# Mutating a minibinder against a PadR family regulator

The surface we are looking at belongs to a PadR family transcriptional regulator. It runs across neighbouring helices and onto a pair of strands, with aromatic rings and small residues flanked by positive charges. A helical minibinder of 78 residues covers it.

The target sequence: MTGKSKKGQAYRYAPAFILLFLSTENMYGAALYNKMQMEIPFCHADGAVVYRTLQDLEEEGSVKSYWDTIAPGPAKKWYQITERGLERLEEYREEIEARKKNLEFFLDSLEKIPGRPFIKK

The starting binder: SSSEERLERIEEIIAKGLKIFRKARKEARKVGEDSPEGEAIIDEAYEEFLEILKDEADFFSSDKLMEIFFQVMAELDQ

This is the structural model for those sequences.
Amino acid sequence: MTGKSKKGQAYRYAPAFILLFLSTENMYGAALYNKMQMEIPFCHADGAVVYRTLQDLEEEGSVKSYWDTIAPGPAKKWYQITERGLERLEEYREEIEARKKNLEFFLDSLEKIPGRPFIKK
Amino acid sequence: SSSEERLERIEEIIAKGLKIFRKARKEARKVGEDSPEGEAIIDEAYEEFLEILKDEADFFSSDKLMEIFFQVMAELDQ
Repeated sequence: MTGKSKKGQAYRYAPAFILLFLSTENMYGAALYNKMQMEIPFCHADGAVVYRTLQDLEEEGSVKSYWDTIAPGPAKKWYQITERGLERLEEYREEIEARKKNLEFFLDSLEKIPGRPFIKK
Repeated sequence: SSSEERLERIEEIIAKGLKIFRKARKEARKVGEDSPEGEAIIDEAYEEFLEILKDEADFFSSDKLMEIFFQVMAELDQ
């Protein structure tokens, strides 16, 4: 009953979503963060989680970064998915599909409990 | 001008962020950067800086605050 299980669920798939969005276009960190907040229905990742996840993904070779110095102002650090990252994204797809089936079993099972107080209409 | 005052405020926030993280890295090295204690020091630095940014929400948009956050992170990477 610890915060670890909730934080684990909240942050578990941050790498998957980051790779998903980067598979469509390269992004700088703030743009990626904003897209995650806008498009993921229950995104609990703050900026620190996104930044740390990007660093972890770069360390494992799933993402690479580069500096954009064309725009005025401080250089922006952009991120690009690699071929290794596309392989990781497919691995996440398989993992997520299996977990989706388990979660659907859980929710379907709750639906069958007579007089259940947990399910809100 | 108010434009110059806003730029000075951004620079002050960036300087605070850099100071927080450089201090945290120094302290984490003393106890082992990969240790649970070192990781906790770094986590507290993130929490502290994100709270500073939340306190600026009356002056800057959420988008601008996150640009500042990632600018600090990028400068630390240099």

Every structure and outcome here is a computer prediction, and none is a measurement.

At the start, the binder's second helix offers Asp43 and Tyr46 to the target's Arg52, while its third helix reaches from the target's Asn34 to Trp67. We compare each mutant with the parent sequence, meaning the leading design at that moment.

## Leu50 to Phe, Phe70 to Tyr and Ala74 to Leu

We begin with Leu50 to Phe, Phe70 to Tyr and Ala74 to Leu, and the mutant comes out far behind in the prediction. It has no reliable bound position. In the parent, Phe70 nestles among the target's Gly29, Ala30, Tyr33, Val50 and Tyr51, and Ala74 meets its Trp67. Added bulk might crowd either spot, but we cannot separate the mutations.

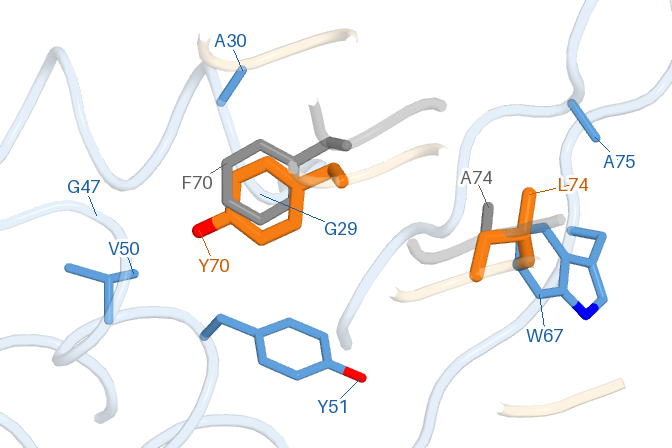
Phe70 to Tyr and Ala74 to Leu near the target's Tyr33-side residues Gly29 and Ala30, Tyr51 and Trp67, with old side chains gray, new ones orange and target residues blue. Dashes in these pictures mark polar contacts in a single prediction; a bond that most other predictions lack is treated as absent in the text.

## Met73 to Leu, Ala74 to Arg and Leu76 to Phe

With Met73 to Leu, Ala74 to Arg and Leu76 to Phe, predicted binding is much weaker. The parent's Met73 rests on the target's Tyr51, beside the Ala74 contact, while Leu76 has no consistent partner. The mutant cannot be placed with confidence, and any of these third-helix mutations could contribute.

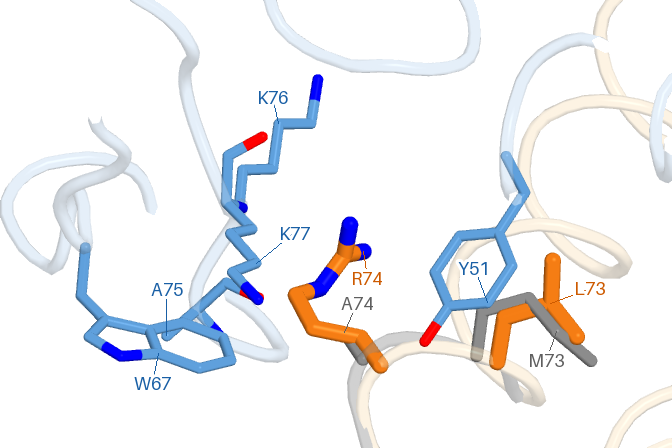
Ala74 to Arg and Met73 to Leu, laid onto the parent's pose near the target's Tyr51, Trp67 and Lys77.

## Leu50 to Phe

Now take Leu50 to Phe alone: the modelled interface improves. On the second helix, leucine only grazes the target's Asp46 and Ala48, whereas the ring settles against Ala48, plausibly filling spare room. The binder's Phe70 gains contact with the target's Gly47 and its Asp77 lies closer against Tyr51, although its Tyr46 leaves Tyr51 and its Asp63 loses a hydrogen bond to Asn34. This becomes the parent sequence, and it suggests that the first mutant's trouble involved position 70 or 74.

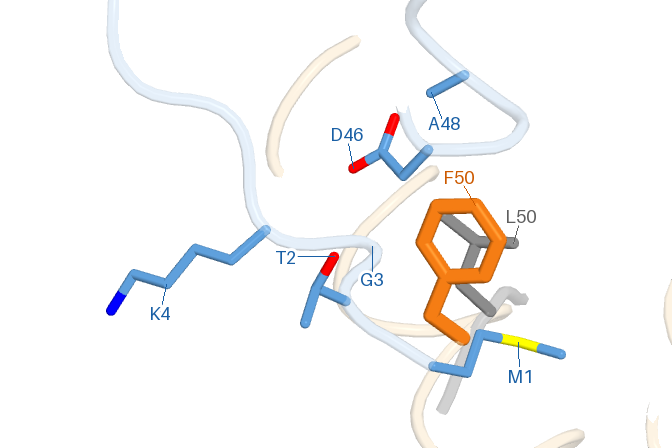
Leu50 to Phe beside the target's Met1, Asp46 and Ala48.

## Asp77 to Ser

Changing Asp77 to Ser makes the modelled interface deteriorate sharply. Near the end of the third helix, the aspartate hydrogen-bonds to the target's Tyr51, touches Trp67 and forms a salt bridge with Lys77. Serine is shorter and uncharged, which probably explains why no convincing complex emerges.

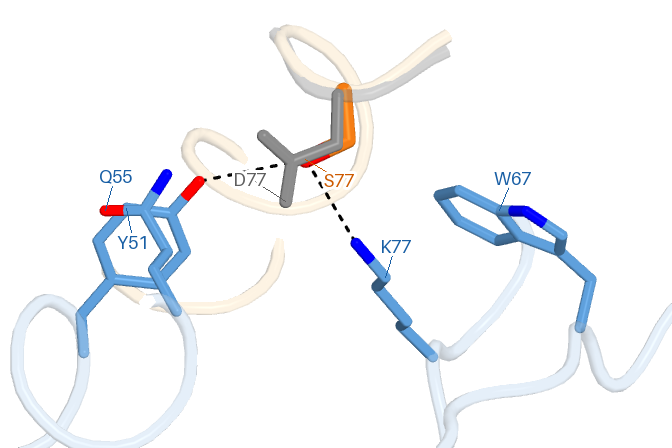
Asp77 to Ser near the target's Tyr51, Trp67 and Lys77.

## Arg25 to Lys

On the first helix, Arg25 to Lys comes out behind in the prediction. Arginine just brushes the target's Tyr51 and Gln55, and lysine keeps neither contact reliably. The binder's Asp77 also loses its close fit against the target's Tyr51 and Trp67, so arginine's longer reach may help organise this edge.

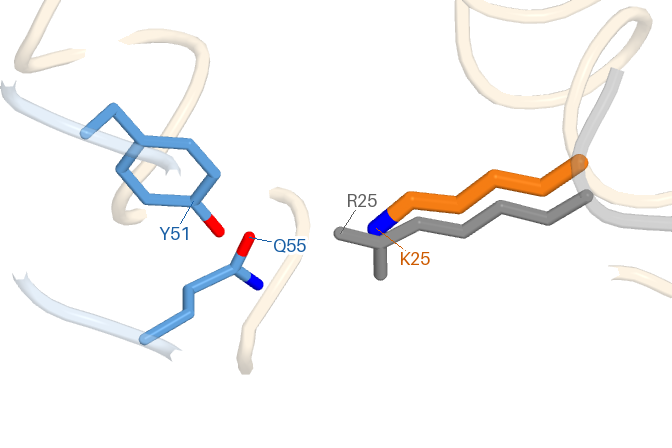
Arg25 to Lys near the target's Tyr51 and Gln55.

## Arg25 to Gln, Ile42 to Val and Phe69 to Leu

Combining Arg25 to Gln, Ile42 to Val and Phe69 to Leu gives far weaker predicted binding. The parent's Phe69 covers the target's Gly47, Ala48 and Tyr51, while Ile42, like Arg25, is peripheral, skimming the target's Arg52. All three side chains shrink and the binding position becomes uncertain. Lost surface coverage is plausible, though we cannot assign it to one mutation.

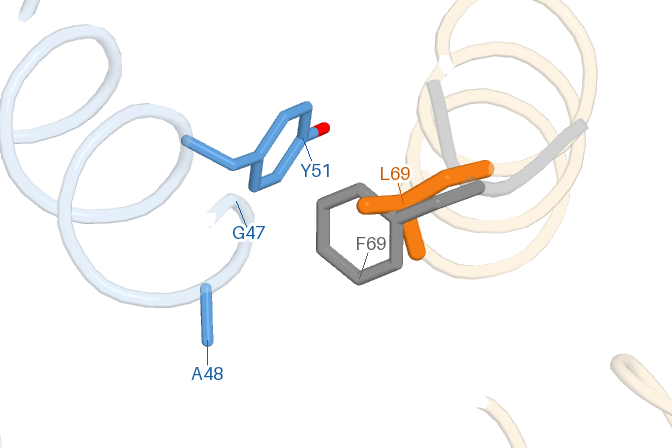
Phe69 to Leu beside the target's Gly47, Ala48 and Tyr51.

## Ala74 to Arg

By itself, Ala74 to Arg falls far behind in the prediction, with no dependable binding arrangement. Where a methyl group met the target's Trp67, we now have a long, positive side chain near its Lys76 and Lys77. Crowding and repulsion are both likely, and this mutation could have been enough to undo the second mutant.

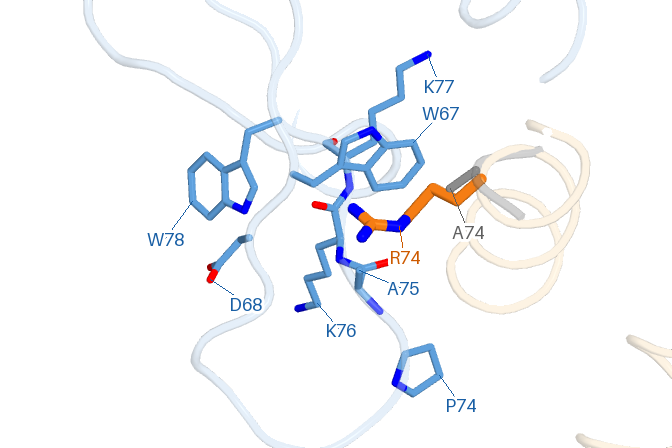
Ala74 to Arg, laid onto the parent's pose near the target's Trp67, Lys76 and Lys77.

## Glu47 to Trp

Predicted binding weakens with Glu47 to Trp, on the second helix. Neither side chain engages the target consistently, so the contacts do not explain the loss.

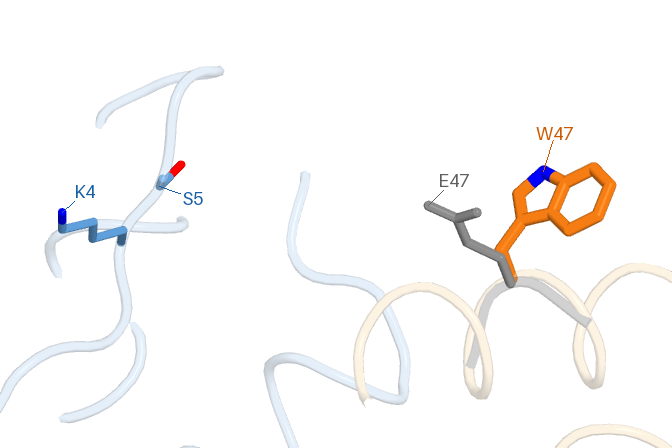
Glu47 to Trp with the target's Lys4 and Ser5.

## Asp77 to Asn

For Asp77 to Asn, the modelled interface deteriorates badly, and the binder finds no trustworthy position. Asparagine is about the size of aspartate and can still hydrogen-bond, but it cannot form the salt bridge to the target's Lys77. Taken with the serine result, this points to the negative charge as important.

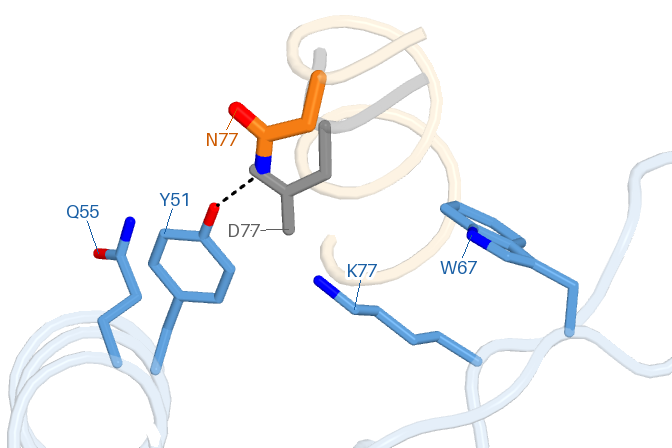
Asp77 to Asn near the target's Tyr51, Trp67 and Lys77.

## Gln78 to Glu

At the binder's tip, Gln78 to Glu leaves predicted binding weaker. Both side chains lie against the target's Trp67, so the contacts offer no clear reason. Perhaps extra negative charge is unwelcome beside the binder's own Asp77 and terminal carboxylate.

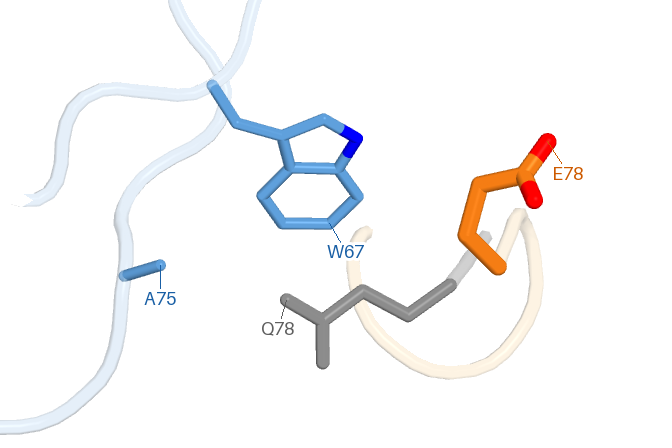
Gln78 to Glu near the target's Trp67 and Ala75.

## Ala74 to Phe

The Ala74 to Phe mutant trails its parent by a wide margin in the prediction. The ring keeps the target's Trp67 and also reaches Tyr51 and Lys77, while the binder's Asp63 and Met66 gain contacts further along. However, its Phe70 loses the target's Tyr33 and Gly47, and its Asp77 no longer lies snugly against Tyr51. The bulky ring appears to shift the helix at the expense of more valuable contacts.

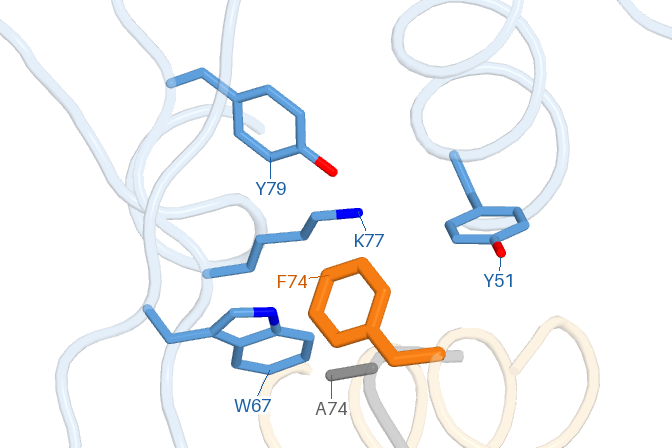
Ala74 to Phe among the target's Tyr51, Trp67 and Lys77.

## Ala74 to Asp

With Ala74 to Asp, predicted binding is stronger. Aspartate retains the contact with the target's Trp67, adds one with Lys77 and hydrogen-bonds to that lysine's backbone. The binder's Glu67 also gains a hydrogen bond to the target's Tyr28 and a salt bridge with Lys76. A short acid seems to suit a spot where arginine and phenylalanine fare poorly. Asp74 joins Phe50 in the parent sequence.

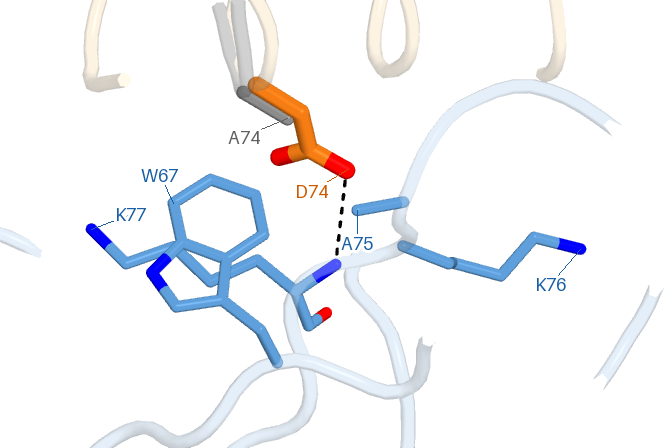
Ala74 to Asp beside the target's Trp67, Lys76 and Lys77.

## Phe70 to Thr

Turning Phe70 to Thr puts the mutant far behind in the prediction. The parent's ring sits at the heart of the interface, spanning the target's Gly29, Ala30, Tyr33, Gly47, Val50 and Tyr51. Small, polar threonine presumably leaves that hollow unfilled, and no credible complex is found.

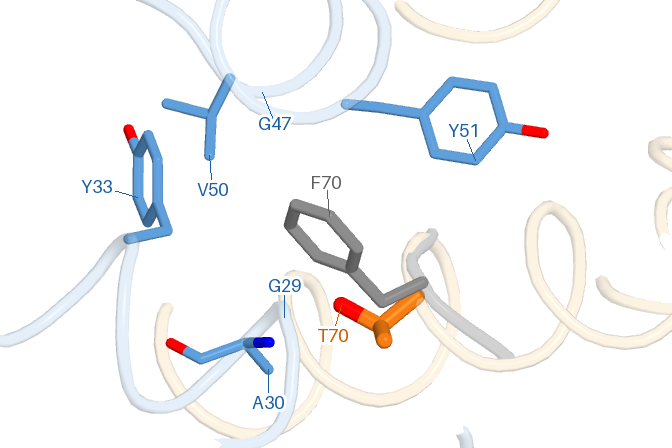
Phe70 to Thr, laid onto the parent's pose among the target's Gly29, Tyr33, Val50 and Tyr51.

## Lys26 to Arg

Lys26 to Arg leaves predicted binding essentially unchanged. This first-helix position stays positive and has no regular target partner either way. The parent keeps its lysine.

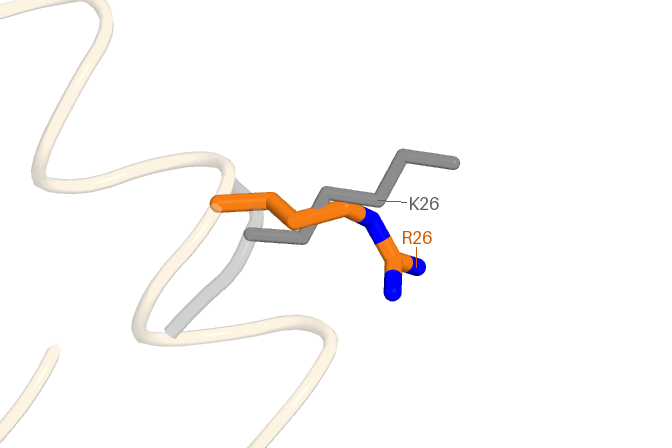
Lys26 to Arg, with no target residue close enough to draw.

## Glu75 to Thr

After Glu75 to Thr, the mutant is about level with its parent in the prediction. A glancing contact between the third helix and the target's Pro74 disappears, apparently at little cost. We keep Glu75.

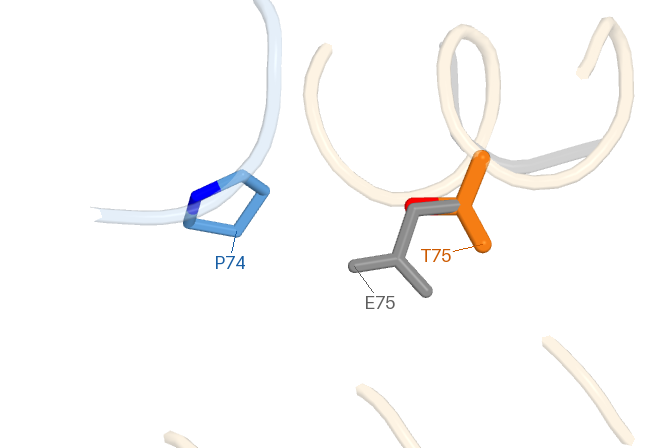
Glu75 to Thr near the target's Pro74.

## Met66 to Glu, Asp74 to Glu and Asp77 to Asn

Together, Met66 to Glu, Asp74 to Glu and Asp77 to Asn weaken predicted binding greatly, leaving the binder's position unresolved. The mutant puts a charge where methionine met the target's Tyr33, lengthens the acid that bonds to its Lys77 backbone and neutralises the salt-bridging aspartate. Asn77 was already damaging alone, so we learn little about either glutamate.

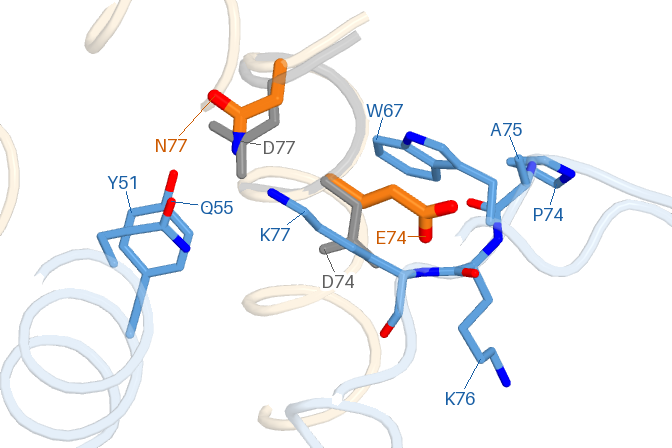
Asp77 to Asn and Asp74 to Glu, laid onto the parent's pose near the target's Tyr51, Trp67 and Lys77.

## Tyr46 to Phe, Asp63 to Glu and Met66 to Ala

The mutant carrying Tyr46 to Phe, Asp63 to Glu and Met66 to Ala comes out ahead in the prediction. Phe46 holds the target's Ala48 and Arg52 without the hydroxyl, the longer Glu63 lies against Asn34 where aspartate hardly reached, and Ala66 still meets Tyr33. The binder's Glu67 settles against the target's Tyr28, while its Phe69 loses Ala48. The helix may seat more comfortably, but no single mutation can take the credit. All three are carried forward.

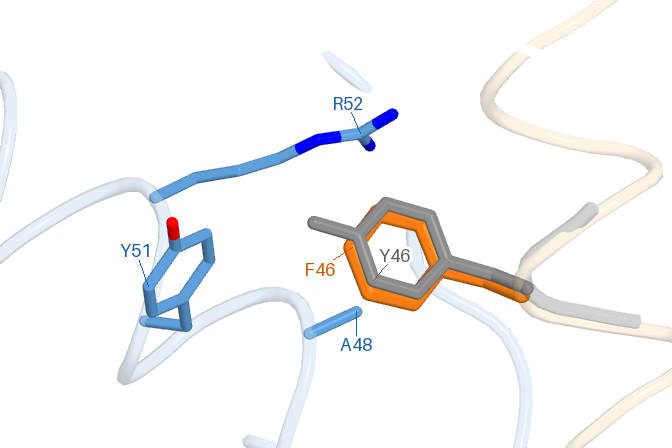
Tyr46 to Phe near the target's Ala48, Tyr51 and Arg52.

## What this target wants from a binder

That last mutant is the best overall, with Phe46, Phe50, Glu63, Ala66 and Asp74. Its modelled interface is confident, and it stands far ahead of the start in the prediction.

The final binder: SSSEERLERIEEIIAKGLKIFRKARKEARKVGEDSPEGEAIIDEAFEEFFEILKDEADFFSSEKLAEIFFQVMDELDQ

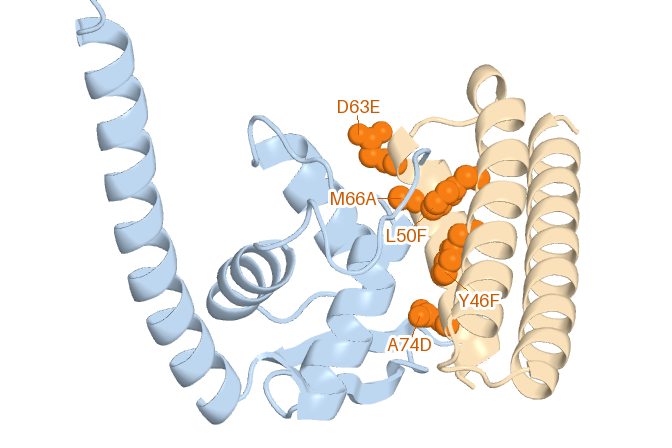
The final complex, with the target pale blue, the binder pale orange and side chains that differ from the start as orange spheres.

The predictions favor an aromatic centre. The binder's Phe70 fills the hollow between the target's Tyr33 and Tyr51, supported by Phe69 and Met73, while Phe46 and Phe50 cover the target's Ala48. Alanine is sufficient at binder position 66, at least alongside Phe46 and Glu63.

Around that centre, they favor well-placed acids. The binder's Asp74 meets the backbone of the target's Lys77, and its Asp77 pairs with that lysine's charge and with Tyr51. Its Glu67 and Asp43 face the target's Lys76 and Arg52, although neither acid is tested by mutation.

The predictions argue against a small polar residue at binder position 70, a bulky or positive one at 74, and loss of the charge at 77. They also prefer keeping the binder's Arg25, Glu47 and Gln78, while conservative or peripheral mutations at 26 and 75 make little difference.